The target was a CoA-binding protein from Miltoncostaea, possibly a single domain of it: MARFAGMADGAPSDEVRRILERHRRIAMVGLSPREDRPSHRVMVHMRAQGYAITPVNPTCDAVDGLPCAASLDEAAERGPLGIVNVFRRAVDIPPVVDDAIRLGAEVVWLQLGLREEGSAARAAAAGLQVVQDRCIKIEHCRFFGGLDVVGLSTGVIGSRRMAAFRP

The starting binder was a nanobody, numbered here sequentially along its chain: QVQLVEYGGGSVQAGGYLRLSCVASGSLSGFIDLGWYRQAPGKERELVASIIGGDFKEYADSVKGRFTISRDNAKNTVYLQMNSLKPEDTAVYYCAADNLVPDDDRYWGQGTQVTVSS

Structure prediction before any mutation:
């Protein structure tokens, strides 16, 4: 019988819940226009939950009919950034977070599988709330998914379970 | 780099069952999104089932209640148990392993044919 690796992170975080309640605007950096990509599926879910999504992707004009911003600067011209949700490689995270800080974002949310401690520390020191290594869709389902959520447990889901057989 | 190989495809009558396996050449523990996709003739490839973060499972509406995705990290294998098969499930089934970021790191298997006859 496997231990629930999520017991250490299994309790709901009031901070994550409050972030999702307080902020209704999400700038999604690295959002893919391809329907089969994880970032696209996350966007579809959050939009269906009533969040206003700004795709940030310089390589396309629109995602699912939503006009893309080529940069966080362009996204900020359209309105407050709110949550900056990042789907970028770790090496690409620092400039995105530095832009989010400069442009007055309230939350930096590095998706599941992503950590960048230097950027997290700088954002926190600048007064932003920081979430790392969590899927915004999964966390939303955990707190608000209700009766239609299938397979979601009360445990925290993170990359640690996936590393159980690491050398 | 990881290579994925699907097993378990074949022909079965409607109402039957099959179990697909996707065996990886290396550890699956580093991948965030493990999934099964299918492509029927003349159709686009579609998500069938995925495991995100090791425990969060998603299913296409057309297969909910009939298909179950699971994984065995010790064997570097992802499974798709397919019950109550319908002719509409006929397709080539592909295994994929993905990190949410970056987009260009998705790994695909070669596919295995599933044919469901009425």
């Amino acid at each position: 019988m496997a231990r629930f690796a999520g017991m250490a992170d299994g309790a709901p975080s009031d901070e994550v819940r409050r972030i999702l309640e307080r902020h209704r605007r999400i700038a999604m950096v690295g959002l893919s226009p391809r329907e089969d990509r994880p970032s696209h599926r996350v966007m579809v879910h959050m939009r269906a939950q009533g969040y206003a999504i700004t795709p940030v992707n310089p390589t396309c004009d629109a995602v699912d009919g939503l006009p893309c911003a080529a940069s966080l600067d362009e996204a900020a011209e359209r309105g407050p950034l709110g949550i900056v949700n990042v789907f970028r490689r770790a090496v690409d995270i620092p400039p995105v977070v530095d832009d989010a800080i400069r442009l007055g974002a309230e939350v930096v949310w590095l998706q599941l599988g992503l950590r960048e401690e230097g950027s997290a520390a700088r954002a926190a020191a600048a007064g932003l709330q920081v979430v790392q290594d969590r899927c915004i869709k999964i966390e939303h389902c955990r707190f608000f998914g209700g009766l239609d959520v299938v397979g979601l447990s009360t445990g925290v889901i993170g990359s640690r379970r996936m590393a159980a057989f690491r050398p | 780099q990881v290579q994925l190989v699907e097993y378990g495809g074949g022909s079965v009558q409607a109402g039957g069952y099959l179990r697909l396996s996707c065996v990886a050449s290396g550890s699956l523990s580093g991948f965030i999104d493990l999934g099964w996709y299918r492509q029927a003739p003349g159709k686009e490839r579609e998500l069938v089932a995925s495991i995100i973060g090791g425990d969060f499972k998603e299913y296409a509406d057309s297969v909910k209640g009939r298909f179950t995705i699971s994984r065995d990290n010790a064997k570097n294998t992802v499974y798709l148990q397919m019950n109550s098969l319908k002719p509409e499930d006929t397709a080539v089934y592909y295994c994929a392993a993905d990190n949410l970021v970056p987009d260009d790191d998705r790994y695909w298997g070669q596919g295995t044919q599933v044919t469901v006859s009425s």

All structures and binding changes below were predicted by a model that assessed each variant's interface, and none was measured.

## Design 1: D103E

Compared with the starting sequence, D103E was predicted to bind far more strongly. In the binder's CDR3, Asp103 had made a salt bridge and a backbone hydrogen bond with target Arg37. Glu103 instead formed a salt bridge with target Arg88, packed against it and made a backbone hydrogen bond to Arg89, despite the like charge of nearby Asp92. Binder Ser50 also gained a hydrogen bond to target Arg41. The extra methylene probably let the carboxylate reach a better partner, and this design became the parent sequence.

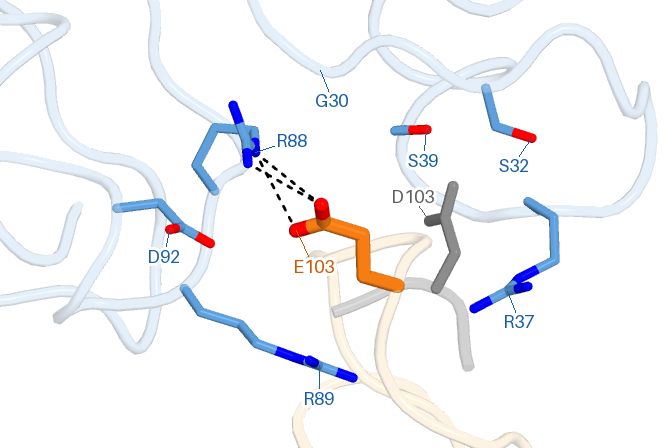
D103E is shown with the old side chain in gray, the new one in orange, and target residues including Arg37, Arg88, Arg89 and Asp92 in blue. The close-ups each come from a single predicted structure, whose polar contacts are dashed; the description keeps to bonds found in a majority of the models.

## Design 2: P102G

P102G seemed, in the model, to hurt binding badly and was discarded. Pro102 of CDR3 had packed against target Ser32 and Ser39, whereas glycine kept only the backbone hydrogen bond to Arg37. The binder shifted, and its Glu103 traded target Arg88 and Arg89 for Ser32 and Arg34. Proline's ring probably both filled space and held the loop in shape.

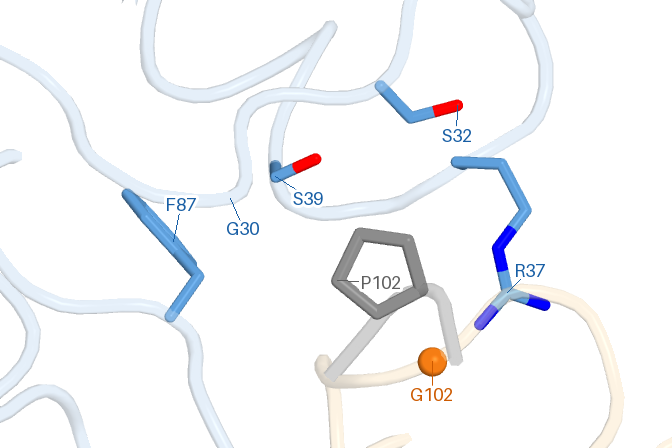
P102G is shown near target Ser32, Arg37 and Ser39.

## Design 3: V101L

When V101L was introduced into the parent sequence, predicted binding was greatly weakened, so valine stayed. Both side chains packed from CDR3 against target Arg88, Arg89 and Leu114, and leucine added a backbone hydrogen bond to Arg37. However, the binder moved, its Pro102 left target Ser39, and its Glu103 lost the hydrogen bond to Arg89. The longer side chain apparently fitted only at its neighbors' expense.

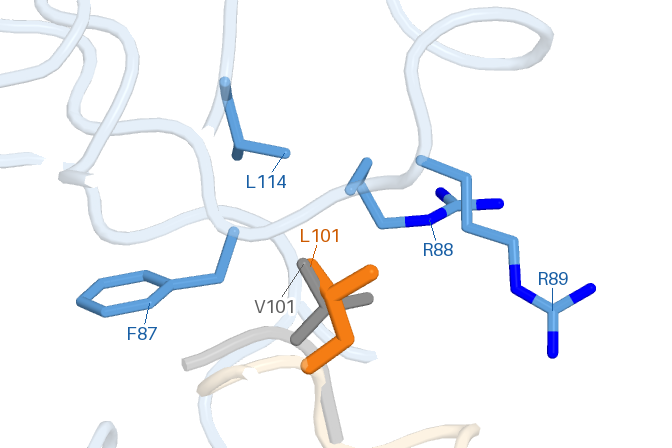
V101L is shown with target Phe87, Arg88, Arg89 and Leu114.

## Design 4: F56Y

The computed outcome for F56Y, relative to the parent sequence, was a loss, and it was not kept. Phe56 of CDR2 had rested on target Lys137, Ile138 and Cys141. Tyrosine retained the latter two but lost Lys137. Its hydroxyl found no hydrogen-bonding partner on the target and may have been a burden on this largely nonpolar patch.

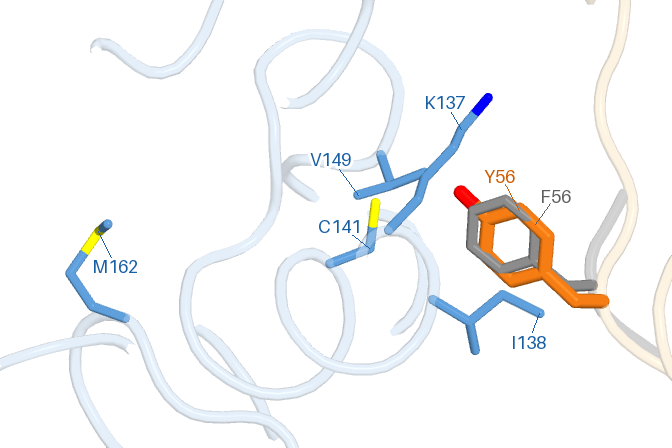
F56Y is shown beside target Lys137, Ile138 and Cys141.

## Design 5: F56W

With F56W applied, binding was expected to go down, and phenylalanine remained. Tryptophan kept target Ile138 and Cys141 and reached Val149, but it too lost Lys137. The binder settled differently, breaking the hydrogen bond from its Ser50 to target Arg41. Like tyrosine, the indole may have been too large to sit as phenylalanine did.

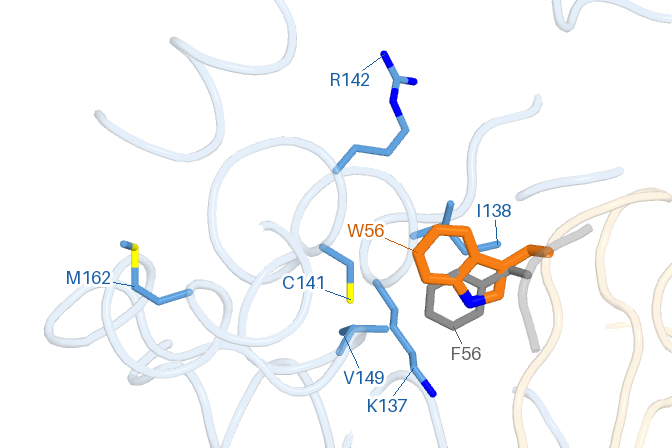
F56W is shown among target Lys137, Ile138, Cys141 and Val149.

## Design 6: D98N

The D98N variant was modelled as a much weaker binder than the parent sequence and was dropped. Asp98 of CDR3 had formed a salt bridge with target Arg37 and packed on Pro38, while asparagine merely grazed Pro38. The binder shifted, and its framework Tyr37 lost hold of target Asp36. Since the two side chains are nearly the same size, the missing charge was the likely cause.

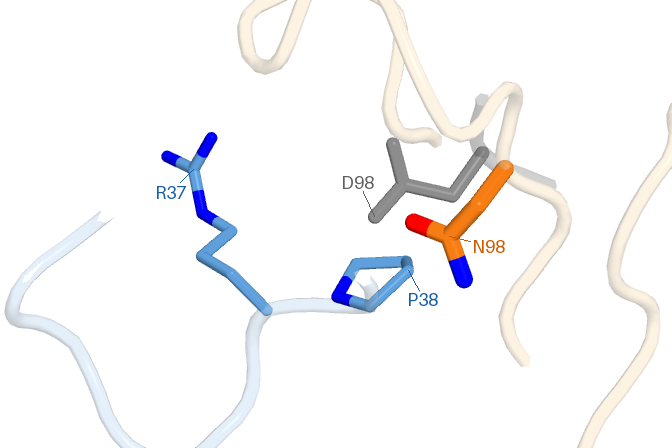
D98N is shown next to target Arg37 and Pro38.

## Design 7: V101Y

Against the parent sequence, V101Y was far weaker in the prediction and was set aside. Like leucine, tyrosine preserved valine's packing on target Arg88, Arg89 and Leu114 and added a backbone hydrogen bond to Arg37. Although binder Asp105 gained a salt bridge to target Arg34, binder Leu47, Leu100 and Pro102 lost contact with target Arg41, Leu112 and Ser32, respectively. Extra bulk again seemed to disturb the surrounding fit.

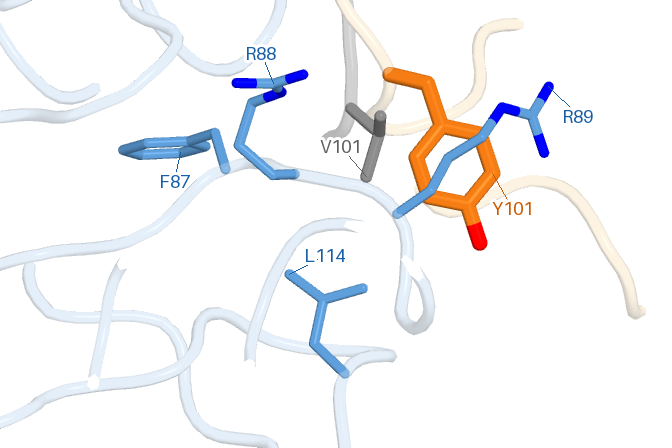
V101Y is shown with target Phe87, Arg88, Arg89 and Leu114.

## Design 8: N99T

N99T appeared to help predicted binding and joined D103E in the parent sequence. This CDR3 position hardly met the target: asparagine had brushed Arg37 and Pro38, and threonine brushed only Pro38. Binder Leu100 and Val101, however, gained packing on target Cys135 and Phe87, respectively, while binder Tyr37 lost a hydrogen bond to Arg41. The β-branched threonine may have acted indirectly, by favoring a loop shape that presented its hydrophobic neighbors better.

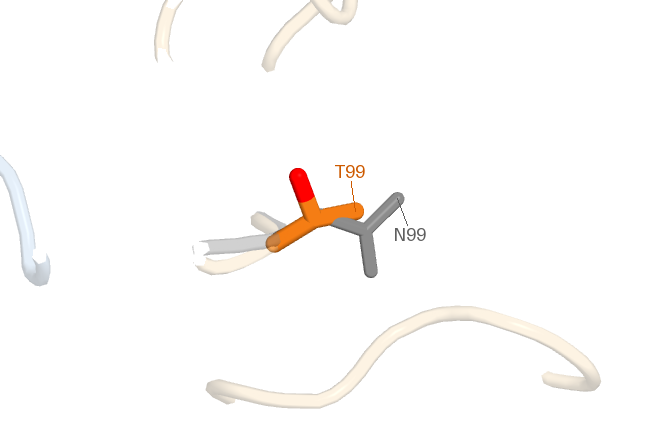
N99T is shown with no target residue close enough to be drawn.

## Design 9: P102G

When P102G was introduced into the updated parent sequence, computed binding was sharply weakened, and proline was retained. Glycine gave up packing on target Gly30, Leu31, Ser32 and Ser39, keeping only the backbone hydrogen bond to Arg37. The binder moved, and its Glu103 again lost its bonds to target Arg88 and Arg89. Threonine at binder position 99 evidently could not replace the proline's support.

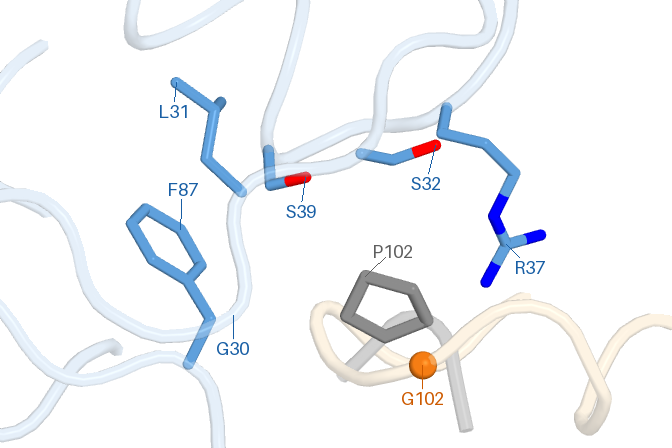
P102G is shown near target Gly30, Leu31, Ser32, Arg37 and Ser39.

## Design 10: D33E

The predicted outcome for D33E was a wash, leaving the parent sequence as it was. At this CDR1 position, aspartate and glutamate both packed on target Pro38 and formed a salt bridge with Arg41. A long, flexible arginine could presumably meet the carboxylate at either distance.

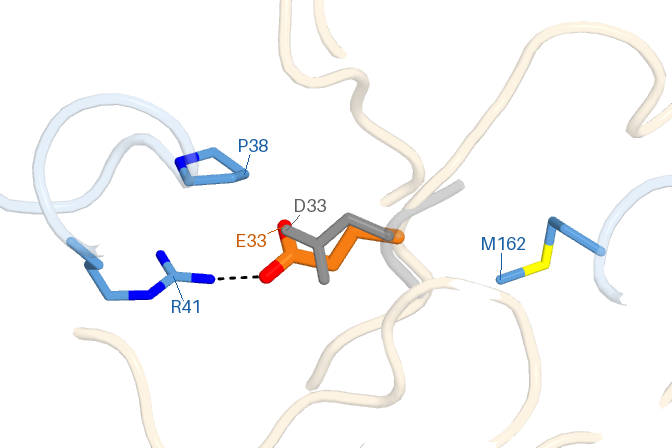
D33E is shown with target Pro38 and Arg41, the old binder laid onto the new pose.

## Design 11: V101L

With V101L applied to the parent sequence that now carried Thr99, binding was expected to fall, so the mutation was not adopted. Leucine matched valine's contacts with target Phe87, Arg88, Arg89 and Leu114 and again hydrogen-bonded to Arg37 through the backbone, but binder Leu100 lost target Cys135. The penalty was smaller than in design 3, yet still suggested a site sized for valine.

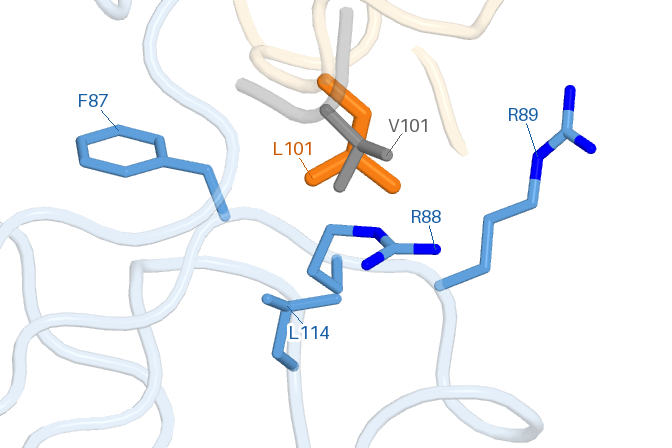
V101L is shown against target Phe87, Arg88, Arg89 and Leu114.

## Design 12: I52L

The I52L variant was predicted to be a stronger binder and became the parent sequence, now D103E/N99T/I52L. Both isomers packed from CDR2 against target Ile138, and the only new contact lay elsewhere, between binder framework Asn73 and target Phe165. Moving the branch point outward may have eased the fit, but the contacts did not clearly explain the gain.

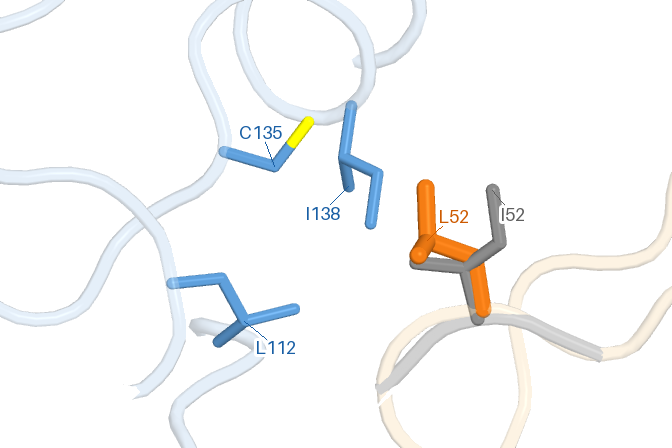
I52L is shown with target Leu112, Cys135 and Ile138, the old binder superimposed on the new pose.

## Design 13: F56K

F56K was computed to bind far more weakly than the parent sequence and was discarded. Lysine still touched target Ile138 and Cys141 but, like both aromatic replacements, lost Lys137. The binder shifted, and its Ser50 and Asn73 parted from target Arg41 and Phe165. A flexible, positive side chain was probably a poor substitute for a flat ring on a nonpolar patch bordered by another lysine.

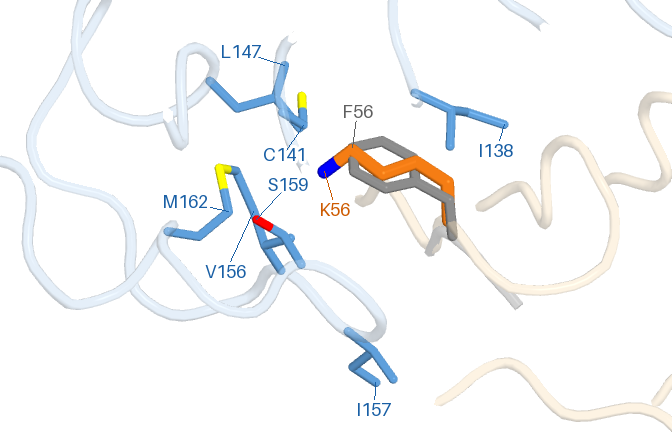
F56K is shown near target Ile138 and Cys141, with the old binder laid onto the new pose.

## Design 14: L100V

L100V seemed to hurt modelled binding and was not carried forward. Leu100 of CDR3 had spanned target Pro38, Phe87, Leu112 and Cys135. Valine kept only Phe87 of these, touching Gln111 and Leu114 instead, and binder Val101 and Glu103 lost packing on target Phe87 and Arg88. The shorter side chain probably could not fill this hydrophobic site.

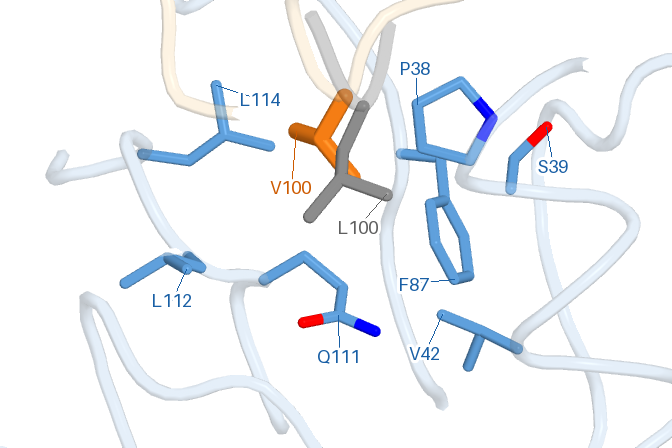
L100V is shown among target Pro38, Phe87, Gln111, Leu112 and Leu114.

## Design 15: R106K

When R106K was introduced, predicted binding was essentially unchanged, and the parent sequence stood. Despite a shift of the binder, the CDR3 lysine preserved arginine's packing on target Asp36 and Arg37 and its hydrogen bond to the Asp36 backbone. It lost the salt bridge to Asp36 but also escaped the like charges of target Arg34, Arg37 and Arg41, and these effects may have cancelled.

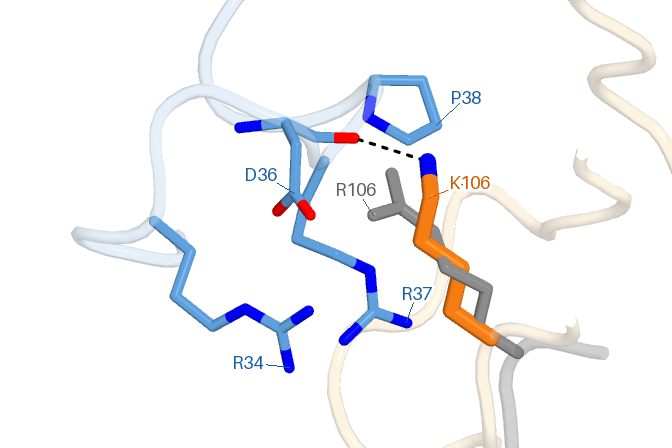
R106K is shown beside target Arg34, Asp36 and Arg37.

## Design 16: L28K

For L28K, the computed outcome was a large loss, so leucine stayed. Neither residue at this CDR1 position made lasting contact with the target, yet binder Ser50 and Glu58 lost their bonds to target Arg41, and binder Asn73 left Phe165. Leucine may have supported the loop from within, although the contacts could not establish this.

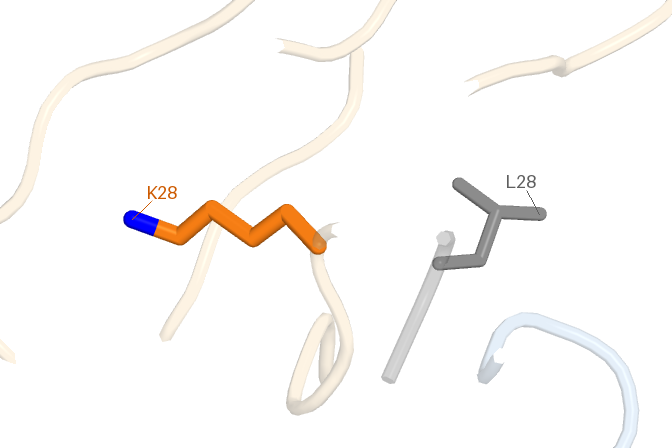
L28K is shown with the old binder laid onto the new pose and no target residue near enough to draw.

## Design 17: S29I

With S29I applied, binding was predicted to decline, and serine was kept. Ser29 of CDR1 had packed against target Arg166, whereas isoleucine found no stable partner. The salt bridge from binder Glu58 to target Arg41 and the contact of binder Asn73 with Phe165 also disappeared. A small polar residue may have suited this edge better than a bulky hydrophobic one.

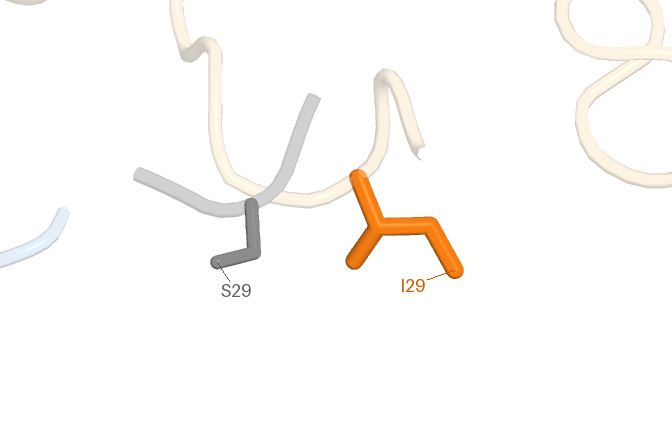
S29I is shown with the old binder superimposed on the new pose and no target residue within drawing range.

## Design 18: G30R

The G30R variant was predicted to bind about as well as the parent sequence and did not replace it. Neither glycine nor arginine engaged the target consistently from this CDR1 position, which probably faced solvent. Binder Ile32, Asn73 and Leu100 lost contact with target Gly113, Phe165 and Leu112, suggesting that not every lost contact carried a cost.

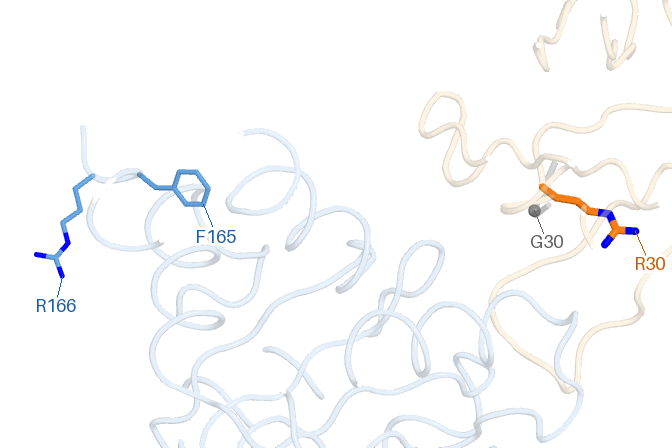
G30R is shown near target Phe165 and Arg166.

## What the predictions favored

The best design was D103E/N99T/I52L, with a confidently modelled interface and far stronger predicted binding than the start: QVQLVEYGGGSVQAGGYLRLSCVASGSLSGFIDLGWYRQAPGKERELVASILGGDFKEYADSVKGRFTISRDNAKNTVYLQMNSLKPEDTAVYYCAADTLVPEDDRYWGQGTQVTVSS

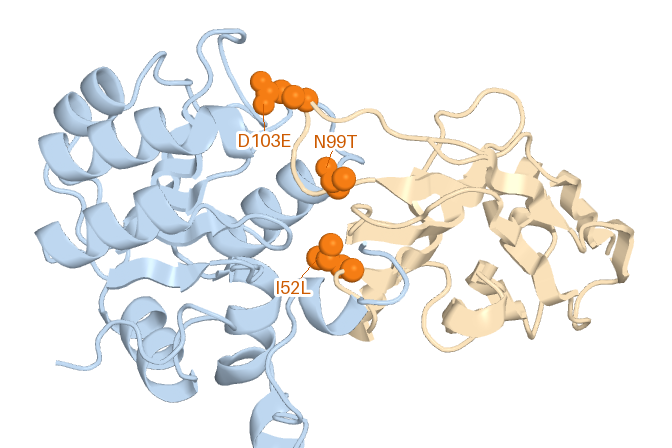
The whole final complex is shown with the target in pale blue, the binder in pale orange and the mutated side chains as orange spheres.

The predictions favored acidic binder residues facing this arginine-rich target: Asp98 for Arg37, the longer Glu103 for Arg88, and either acid at position 33 for Arg41. Binder Glu58, never varied, also paired with target Arg41 and Lys137.

Between the acids of CDR3, they favored closely sized nonpolar side chains: Leu100 against target Pro38, Phe87, Leu112 and Cys135, Val101 against Phe87, Arg88, Arg89 and Leu114, and rigid Pro102 against Ser32 and Ser39, with Thr99 apparently supporting the loop. In CDR2, Leu52 and Phe56 best suited the patch around target Ile138.

Binder positions 30 and 106 tolerated the changes tried. The predictions argued against neutralizing Asp98, shortening Leu100, enlarging Val101, putting glycine at 102, making position 56 larger or charged, and placing lysine at 28 or isoleucine at 29, even though these last two positions had little or no contact with the target.